# Side-chain edits in a helical minibinder against PtsN

A surface that mixes arginines with exposed leucines poses a double problem: a binder must accommodate positive charges that prefer water while covering nonpolar groups that avoid it. The site studied here, on the PTS IIA-like nitrogen-regulatory protein PtsN from Paracoccaceae, is such a surface, and a 67-residue minibinder meets it with two helices.

Target sequence: MEIRDLLALEAVCRQSRASSKKQLFNDIAAKAAEVYGLDPRSVFEALMDREKLGGTGMGRGVAAPHARLAGVEDIRGVFVKLDKPLDFDAADGLPVDLVFALIAPEDAGADHLRALARVSRALRDGGVCAKLRSCTEQSALHAVLSEKVQTRAA

Starting binder: DKEEKLKAFEEQLEEIERWIMELLKEMENADPKRIKELLEDIEDYVFESIDSLIAKFEKFVEKQEKQ

Folding the sequences together gives this model.
């Protein structure tokens, strides 16, 4: 499973002016509806409900909001680059400017975690994050995110 | 409040438990290559999630002791 299998080009939001997590998740839900045909109210509620348990910040300015949702057939991603970093309750205390949201079927099983692990591995890479922060074009962002993640070095 | 915060921590632990249970089910019928891939997924996300949750819980306890 690769990030390119999860993330449509049109689901890359190259510049978001959202000033709160609520506004951001509304924007993500609208994008998921537009690109993937998902119900925006259901997407918004699922992501907000999970985020309320505790922020999904992974550190180094990255967050991976996620939720399982009924009526979803495939794991789908939405990537957002925020103009102004938002607090996602990351353990390192840093605010987040790179957001990769994942919406999974209720019956995704281990594939839900596998998708989260791929996103985490890609966005843990400082070189990848530096490229994402310097890119201004949607297609360039998608290309960087779609690069094959290096296997663990031997 | 404190009670709501502790319930939220418990629910996050339950989410992690669900992921572990789903992985163990996948491993029952997996060949060695697939098992290695699943263990890497645990390392890439599950362990990091546990460490993050513990760190946040320790900060919460520290704030309670100061109040």
């Amino acid at each position: 499973m690769e990030i390119r299998d999860l993330l449509a080009l049109e689901a890359v939001c190259r510049q978001s002016r959202a000033s709160s997590k609520k506004q951001l998740f509304n924007d993500i839900a609208a994008k998921a509806a537009e690109v993937y045909g998902l119900d925006p109210r259901s997407v918004f509620e699922a992501l907000m409900d999970r985020e309320k348990l505790g922020g999904t910040g992974m550190g180094r300015g990255v967050a991976a909001p996620h939720a399982r949702l009924a009526g979803v057939e495939d794991i789908r991603g939405v990537f957002v680059k925020l103009d102004k970093p938002l607090d996602f309750d990351a353990a390192d205390g840093l605010p987040v400017d790179l957001v990769f949201a994942l919406i999974a079927p209720e019956d995704a099983g281990a594939d839900h975690l596998r998708a989260l692990a791929r996103v985490s591995r890609a966005l843990r890479d400082g070189g990848v994050c530096a490229k994402l922060r310097s890119c201004t074009e949607q297609s360039a962002l998608h290309a960087v995110l779609s690069e094959k993640v290096q296997t663990r070095a031997a | 409040d404190k009670e709501e915060k502790l319930k939220a921590f418990e629910e996050q632990l339950e989410e992690i438990e669900r992921w572990i249970m789903e992985l163990l089910k996948e491993m029952e019928n997996a060949d060695p290559k697939r098992i290695k891939e699943l263990l890497e997924d645990i390392e890439d996300y599950v362990f990091e999630s546990i460490d993050s949750l513990i760190a946040k819980f320790e900060k919460f306890v520290e704030k309670q002791e100061k109040q």

All structures and outcomes below are computed predictions and may not reflect real binding. Each variant is compared with the parent sequence, the best design so far, and its edits are dropped unless stated otherwise. Edited residues belong to the binder, and their contact partners to the target.

## 1. E11P and R18F

In helix 1, E11 rests on target L53, and R18 lies against the like-charged target R68. The reading on these edits is a probable loss in predicted affinity. No reliable pose emerges. Proline may disrupt the helix, masking any relief of charge repulsion.

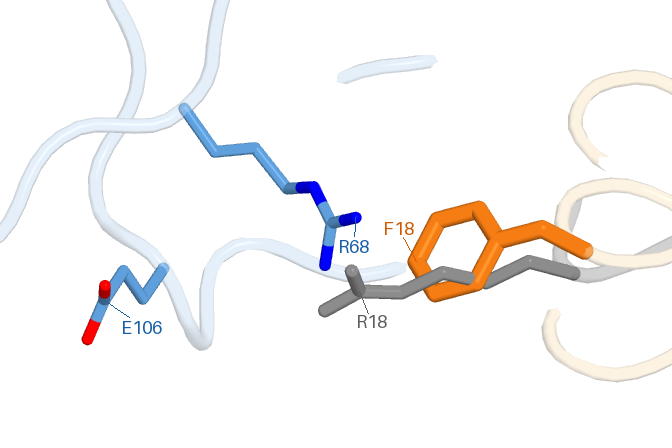
R18F near target R68 and E106, with the old side chain gray, the new one orange and target residues blue. These views use one predicted model apiece and draw its polar contacts as dashes; the text goes by what most predictions agree on, which may be fewer bonds.

## 2. E22K and Y45F

E22 in helix 1 forms a salt bridge with target R68 and touches G109, while Y45 in helix 2 covers target L113, L116 and A117. Computationally, this variant binds far less favorably than the parent sequence. Its placement is uncertain. Charge reversal beside R68 is a plausible cause, though the lost tyrosine hydroxyl may also matter.

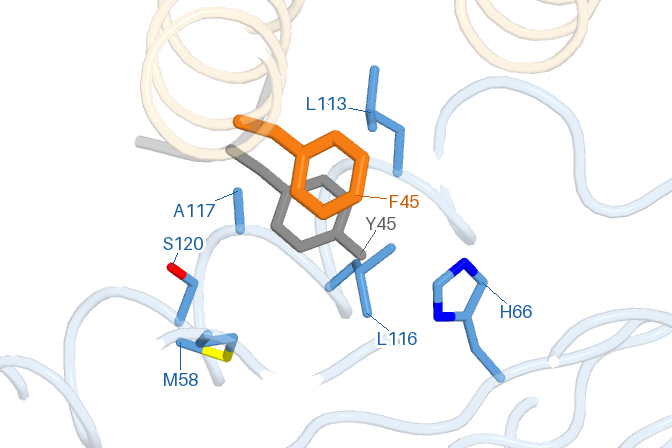
Y45F among target M58, H66, L113, L116, A117 and S120.

## 3. L38R and D41E

In helix 2, L38 grazes target R114, whereas D41 pairs with that arginine and contacts A117. With both altered, the predicted grip loosens sharply. The model finds no dependable arrangement. The added arginine may repel R114, and glutamate may be too long for the aspartate's space.

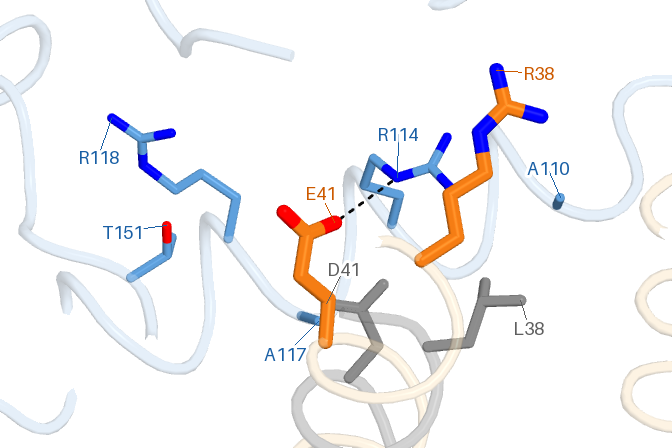
D41E and L38R near target A110, R114, A117 and R118.

## 4. E15Y and D41E

E15 in helix 1 makes a salt bridge to target R50 and a hydrogen bond to H66; D41 pairs with target R114. The likely result is a large loss in predicted affinity. New contacts cannot be assigned. Tyrosine lacks the charge to pair with R50, but its effect is inseparable from that of D41E.

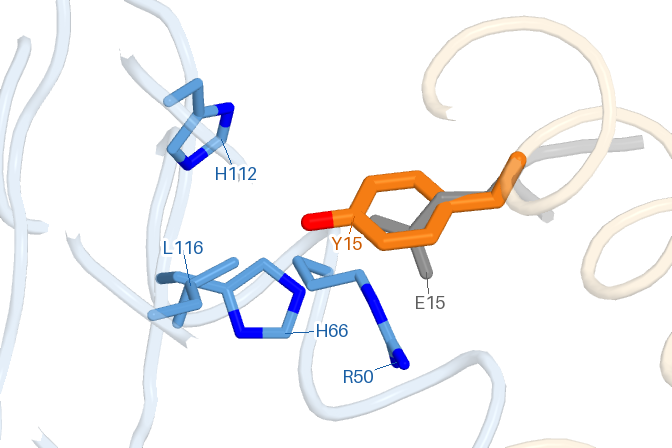
E15Y, overlaid on the parent's pose, near target R50 and H66.

## 5. A8P and E40D

A8 in helix 1 sits against target L53, and E40 in helix 2 against target R152. In the computation, the edited binder compares very poorly with the parent sequence. It adopts no trustworthy pose, possibly because proline, lacking an amide hydrogen, destabilizes helix 1.

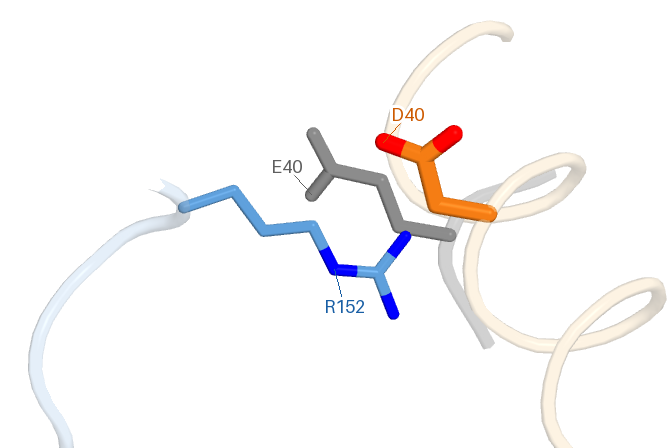
E40D, overlaid on the parent's pose, beside target R152.

## 6. D41Y and D44Y

D41 pairs with target R114. One turn along, D44 forms salt bridges with target R124 and R152 and backbone hydrogen bonds to S120 and R124. Replacing both greatly weakens the modelled hold. The geometry is unresolved, but bulky neutral rings probably suit this arginine cluster less well than compact acids.

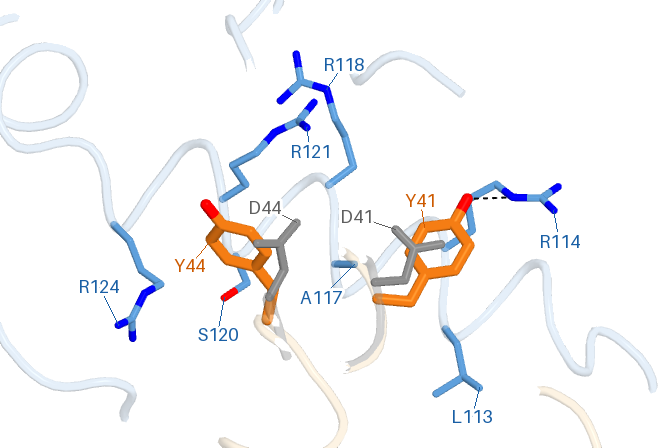
D41Y and D44Y facing target R114, A117, R121 and R124.

## 7. E11D and K59H

E11 lies on target L53, and K59, late in helix 2, only brushes target A91. These edits probably cost affinity, according to the prediction. No clear pose results. The shorter aspartate may offer L53 less nonpolar surface.

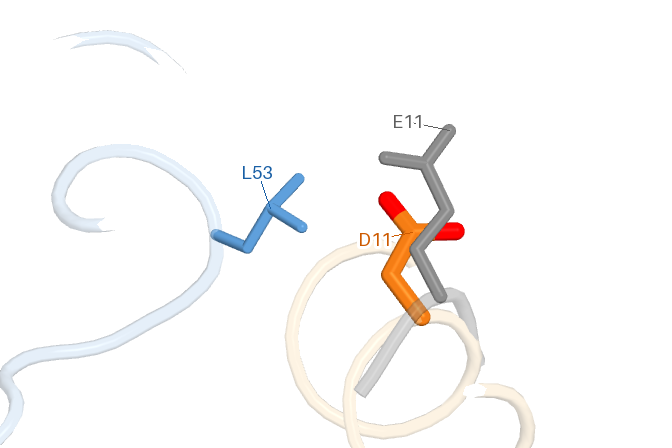
E11D beside target L53.

## 8. E11L and E48I

E11 touches target L53, while E48 in helix 2 has no consistent partner. Computationally, this variant binds more favorably than the parent sequence, and both edits are carried forward.

L11 keeps the L53 contact, I48 lies against target R124, and binder W19 gains contact with target L113. Leucine is a natural match for another leucine, and isoleucine may exploit the hydrocarbon stem of arginine. Either edit could account for the gain.

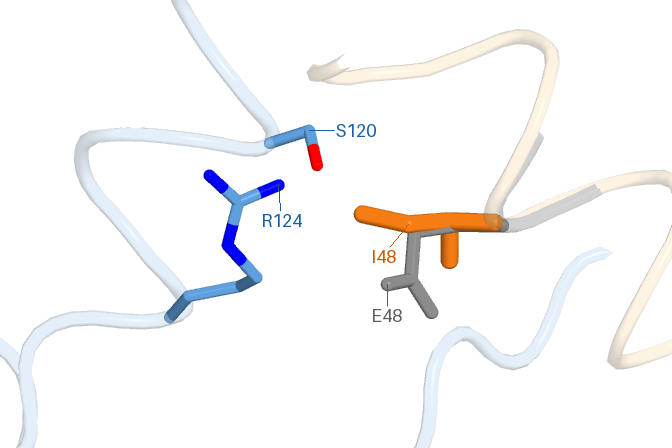
E48I near target S120 and R124.

## 9. E15Q and E40L

E15 engages target R50 and H66, while E40 now only skims target T151. The two changes leave the expected grip much looser. The binder cannot be placed reliably. Glutamine preserves the shape of glutamate, which suggests that charge matters at position 15, although E40L may contribute.

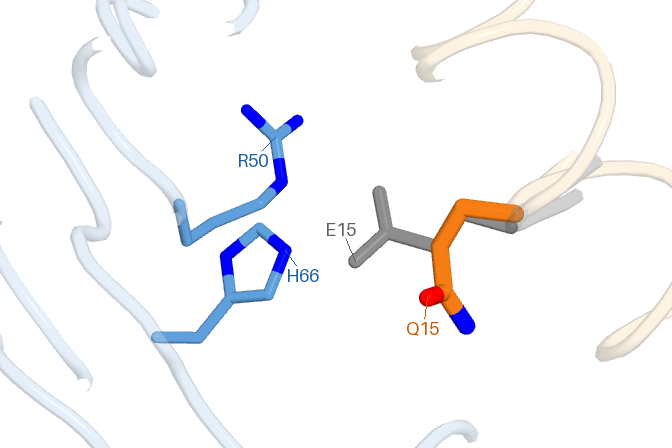
E15Q, overlaid on the parent's pose, with target R50 and H66.

## 10. D44Y and I48D

In the parent sequence, D44 pairs with target R121, R124 and R152, and I48 rests on R124. The assessment is a probable drop in computed affinity.

Y44 retains the backbone hydrogen bond to target S120 and leans on R121, but the salt bridges are gone. D48 forms its own with R124, which may partly compensate.

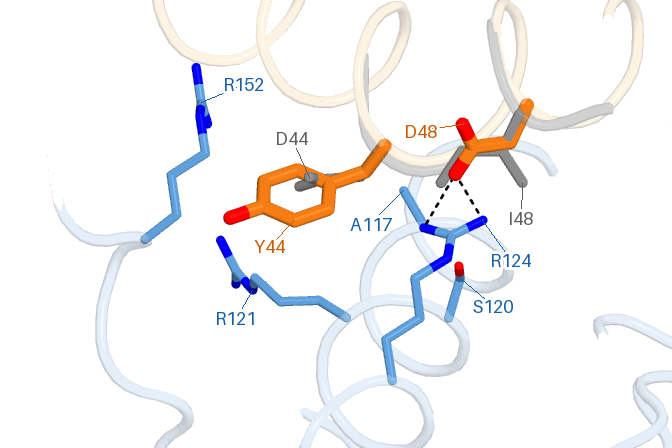
D44Y and I48D with target S120, R121, R124 and R152.

## 11. R18Q and W19N

R18 sits near target R68 and now also pairs with E106. Its helix 1 neighbor W19 covers target H66, L113 and L116. The variant is computed to bind much less favorably than the parent sequence. Its pose is indeterminate, so the lost ion pair and the lost ring both remain possible causes.

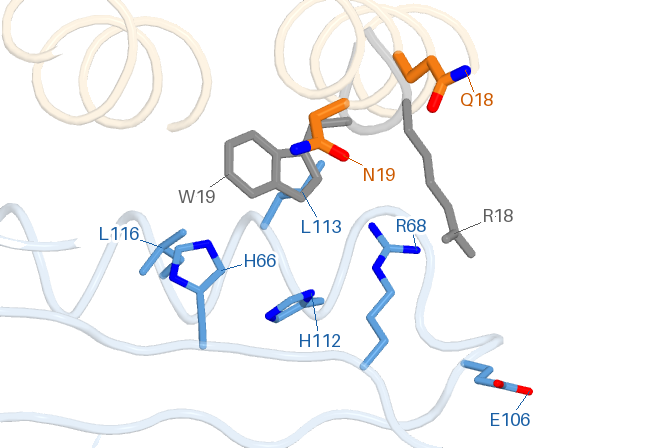
W19N and R18Q near target H66, R68, E106, L113 and L116.

## 12. A8M and D41Q

A8 lightly touches target L53, while D41 fits against target L113 and A117 and pairs with R114 and R118. After these edits, the predicted hold slackens markedly. No credible complex is obtained. Neutralizing position 41 would forfeit its salt bridges, and methionine may crowd L53.

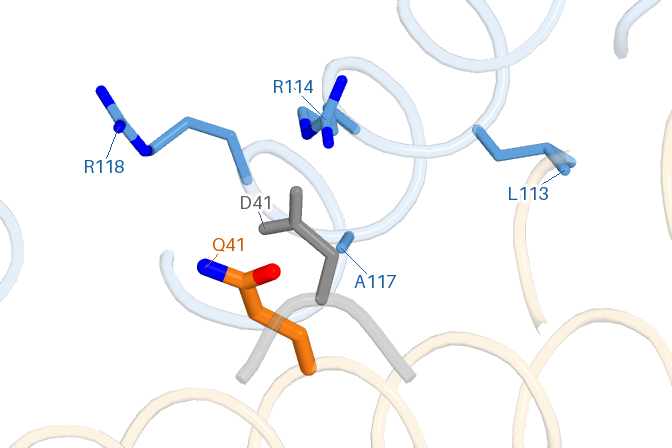
D41Q among target L113, R114, A117 and R118.

## 13. E15Q and D44H

E15 pairs with target R50, and D44 with target R121, R124 and R152. The prediction points to a large loss of affinity. The binder has no settled position, plausibly because each helix gives up an acidic anchor.

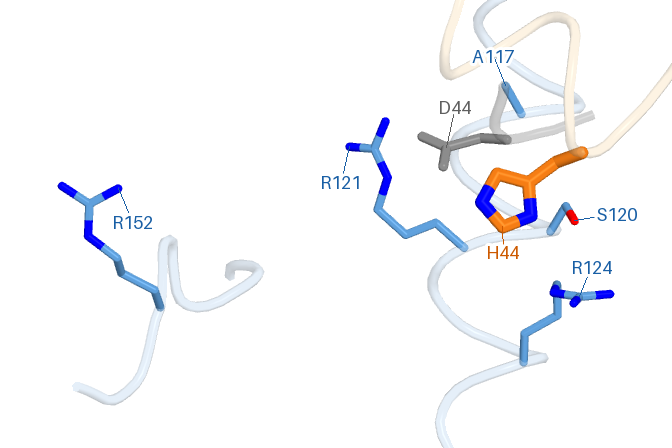
D44H facing target S120, R121, R124 and R152.

## 14. E14Q and L23A

In helix 1, E14 makes no lasting contact, and L23 just reaches target A110 and L113. Computationally, this binder compares favorably with the parent sequence, and both edits are kept. Q14 remains unengaged and A23 remains marginal, so the contacts do not explain the gain.

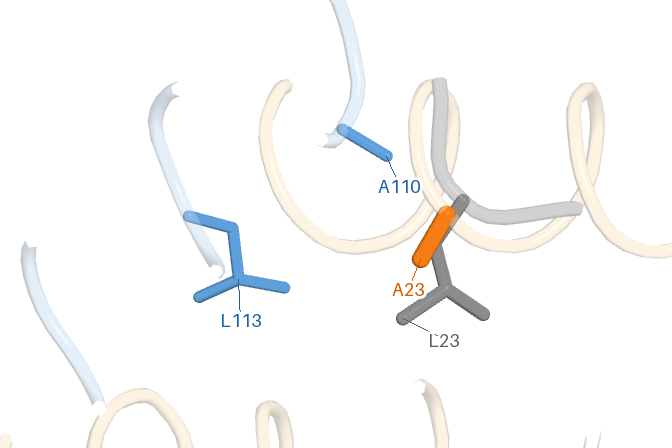
L23A near target A110 and L113.

## 15. L38E and S52D

Both helix 2 residues are peripheral: L38 grazes target A110, and S52 target G57 and A91. Making them acidic loosens the modelled grip severely. Without a reliable pose the cause is unclear, but extra negative charge is evidently not always favored at this arginine-rich site.

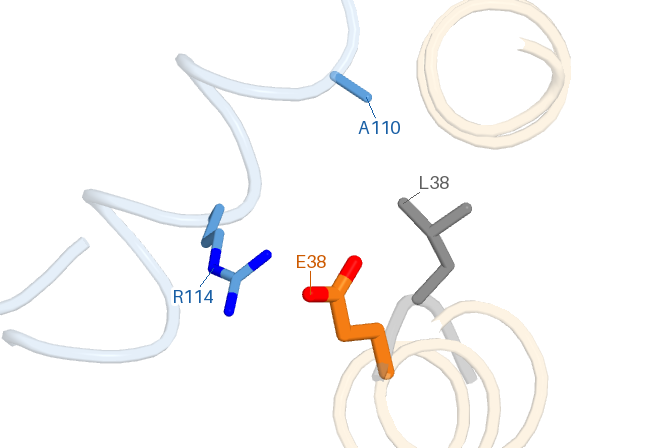
L38E, overlaid on the parent's pose, near target A110 and R114.

## 16. Q12W and D41I

Q12 in helix 1 hydrogen-bonds to the backbone of target L53. D41 contacts target L113, R114 and A117 and pairs with R118. The reading here is a steep fall in expected affinity. The new contacts are undefined; large nonpolar groups probably sacrifice both polar interactions.

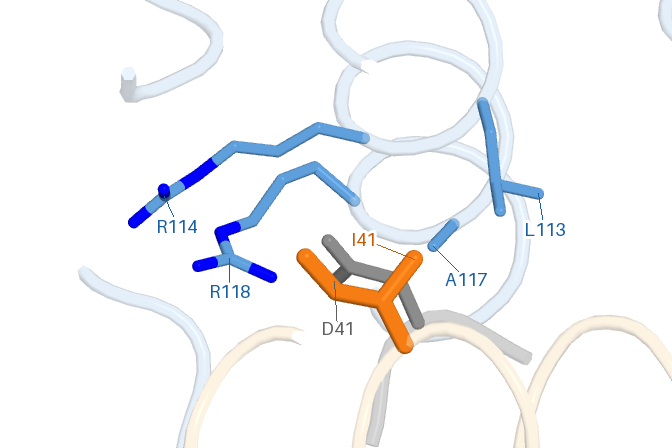
D41I, overlaid on the parent's pose, with target L113, R114, A117 and R118.

## 17. W19N and K56Q

W19 rests on target H66 and L116, while K56 in helix 2 pairs with target D89 and touches A91. Computationally, the variant binds comparably to the parent sequence, which is retained.

N19 hydrogen-bonds to target R68 and touches L113, and Q56 meets target G54. Elsewhere, binder D41 gains a salt bridge to target R121, while binder D44 loses its hydrogen bond to target S120. These exchanges may roughly cancel.

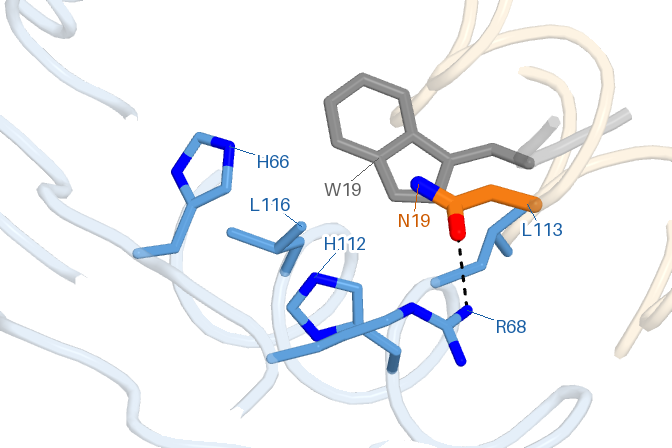
W19N among target H66, R68, L113 and L116.

## 18. K33G and L38I

In helix 2, K33 has no regular partner, and L38 only brushes target A110. These changes tighten the predicted grip, and both are carried forward. Neither new residue contacts the target steadily, and binder D41 loses its salt bridge to target R118, so the contacts leave the improvement unexplained.

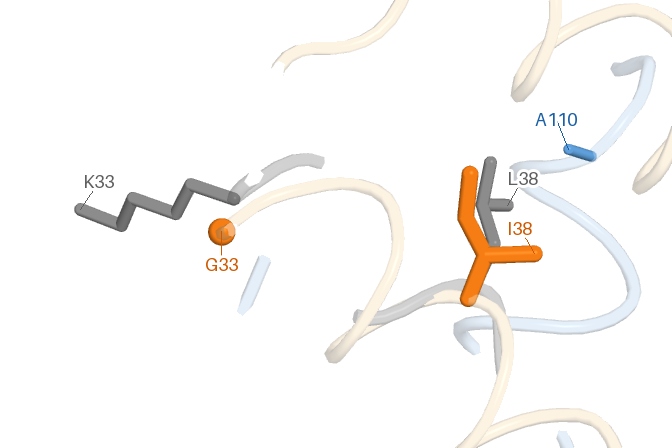
L38I and K33G, shown with target A110.

## 19. A8S and W19N

A8 lies against target L53, and W19 against target H66 and L116. The probable outcome is a large loss in modelled affinity, and the parent sequence stands.

S8 hydrogen-bonds to the L53 backbone, and N19 to target R68. Despite further new contacts around target A110 and D111, binder E15 loses its bond to H66, and binder D41 its packing against target L113 and A117. Since W19N is tolerated in variant 17, its cost may depend on the surrounding sequence, or A8S may be responsible.

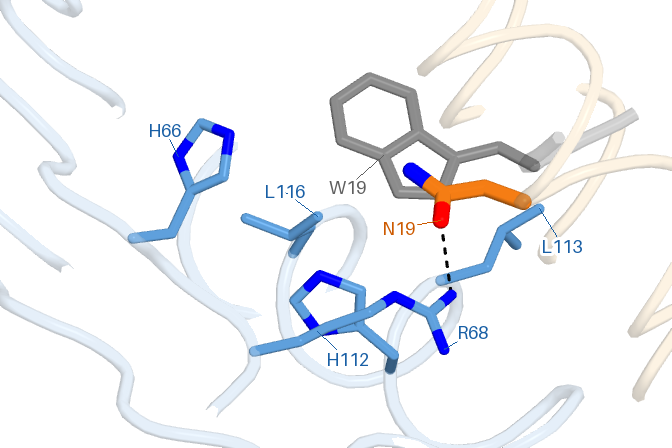
W19N with target H66, R68, H112 and L116.

## The final design and what the site favors

The best design is variant 18, which carries E11L, E14Q, L23A, K33G, L38I and E48I. It is predicted to bind far better than the starting binder, with a confidently modelled interface.

Final binder: DKEEKLKAFELQLQEIERWIMEALKEMENADPGRIKEILEDIEDYVFISIDSLIAKFEKFVEKQEKQ

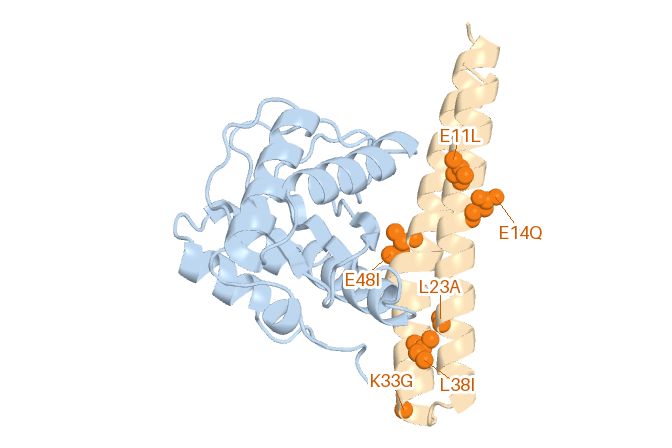
The final complex, with the target pale blue, the binder pale orange and side chains that differ from the start as orange spheres.

Because every variant combines two edits, preferences at single positions are inferences. The predictions most consistently favor well-placed acids: binder E15 at target R50 and H66, binder D41 at target R114, and binder D44 at target R121 and R124. More limited evidence supports binder E22 opposite target R68 and binder Q12 at the backbone of target L53.

Around these anchors, the predictions favor nonpolar packing: a small A8 and an aliphatic L11 on target L53, aromatic W19 and Y45 around target L116, and I48 on target R124. Binder W19 and K56 appear replaceable together in one background.

The predictions disfavor variants that put proline in helix 1, place either charge at binder position 38, or lengthen, neutralize or reverse the anchoring acids.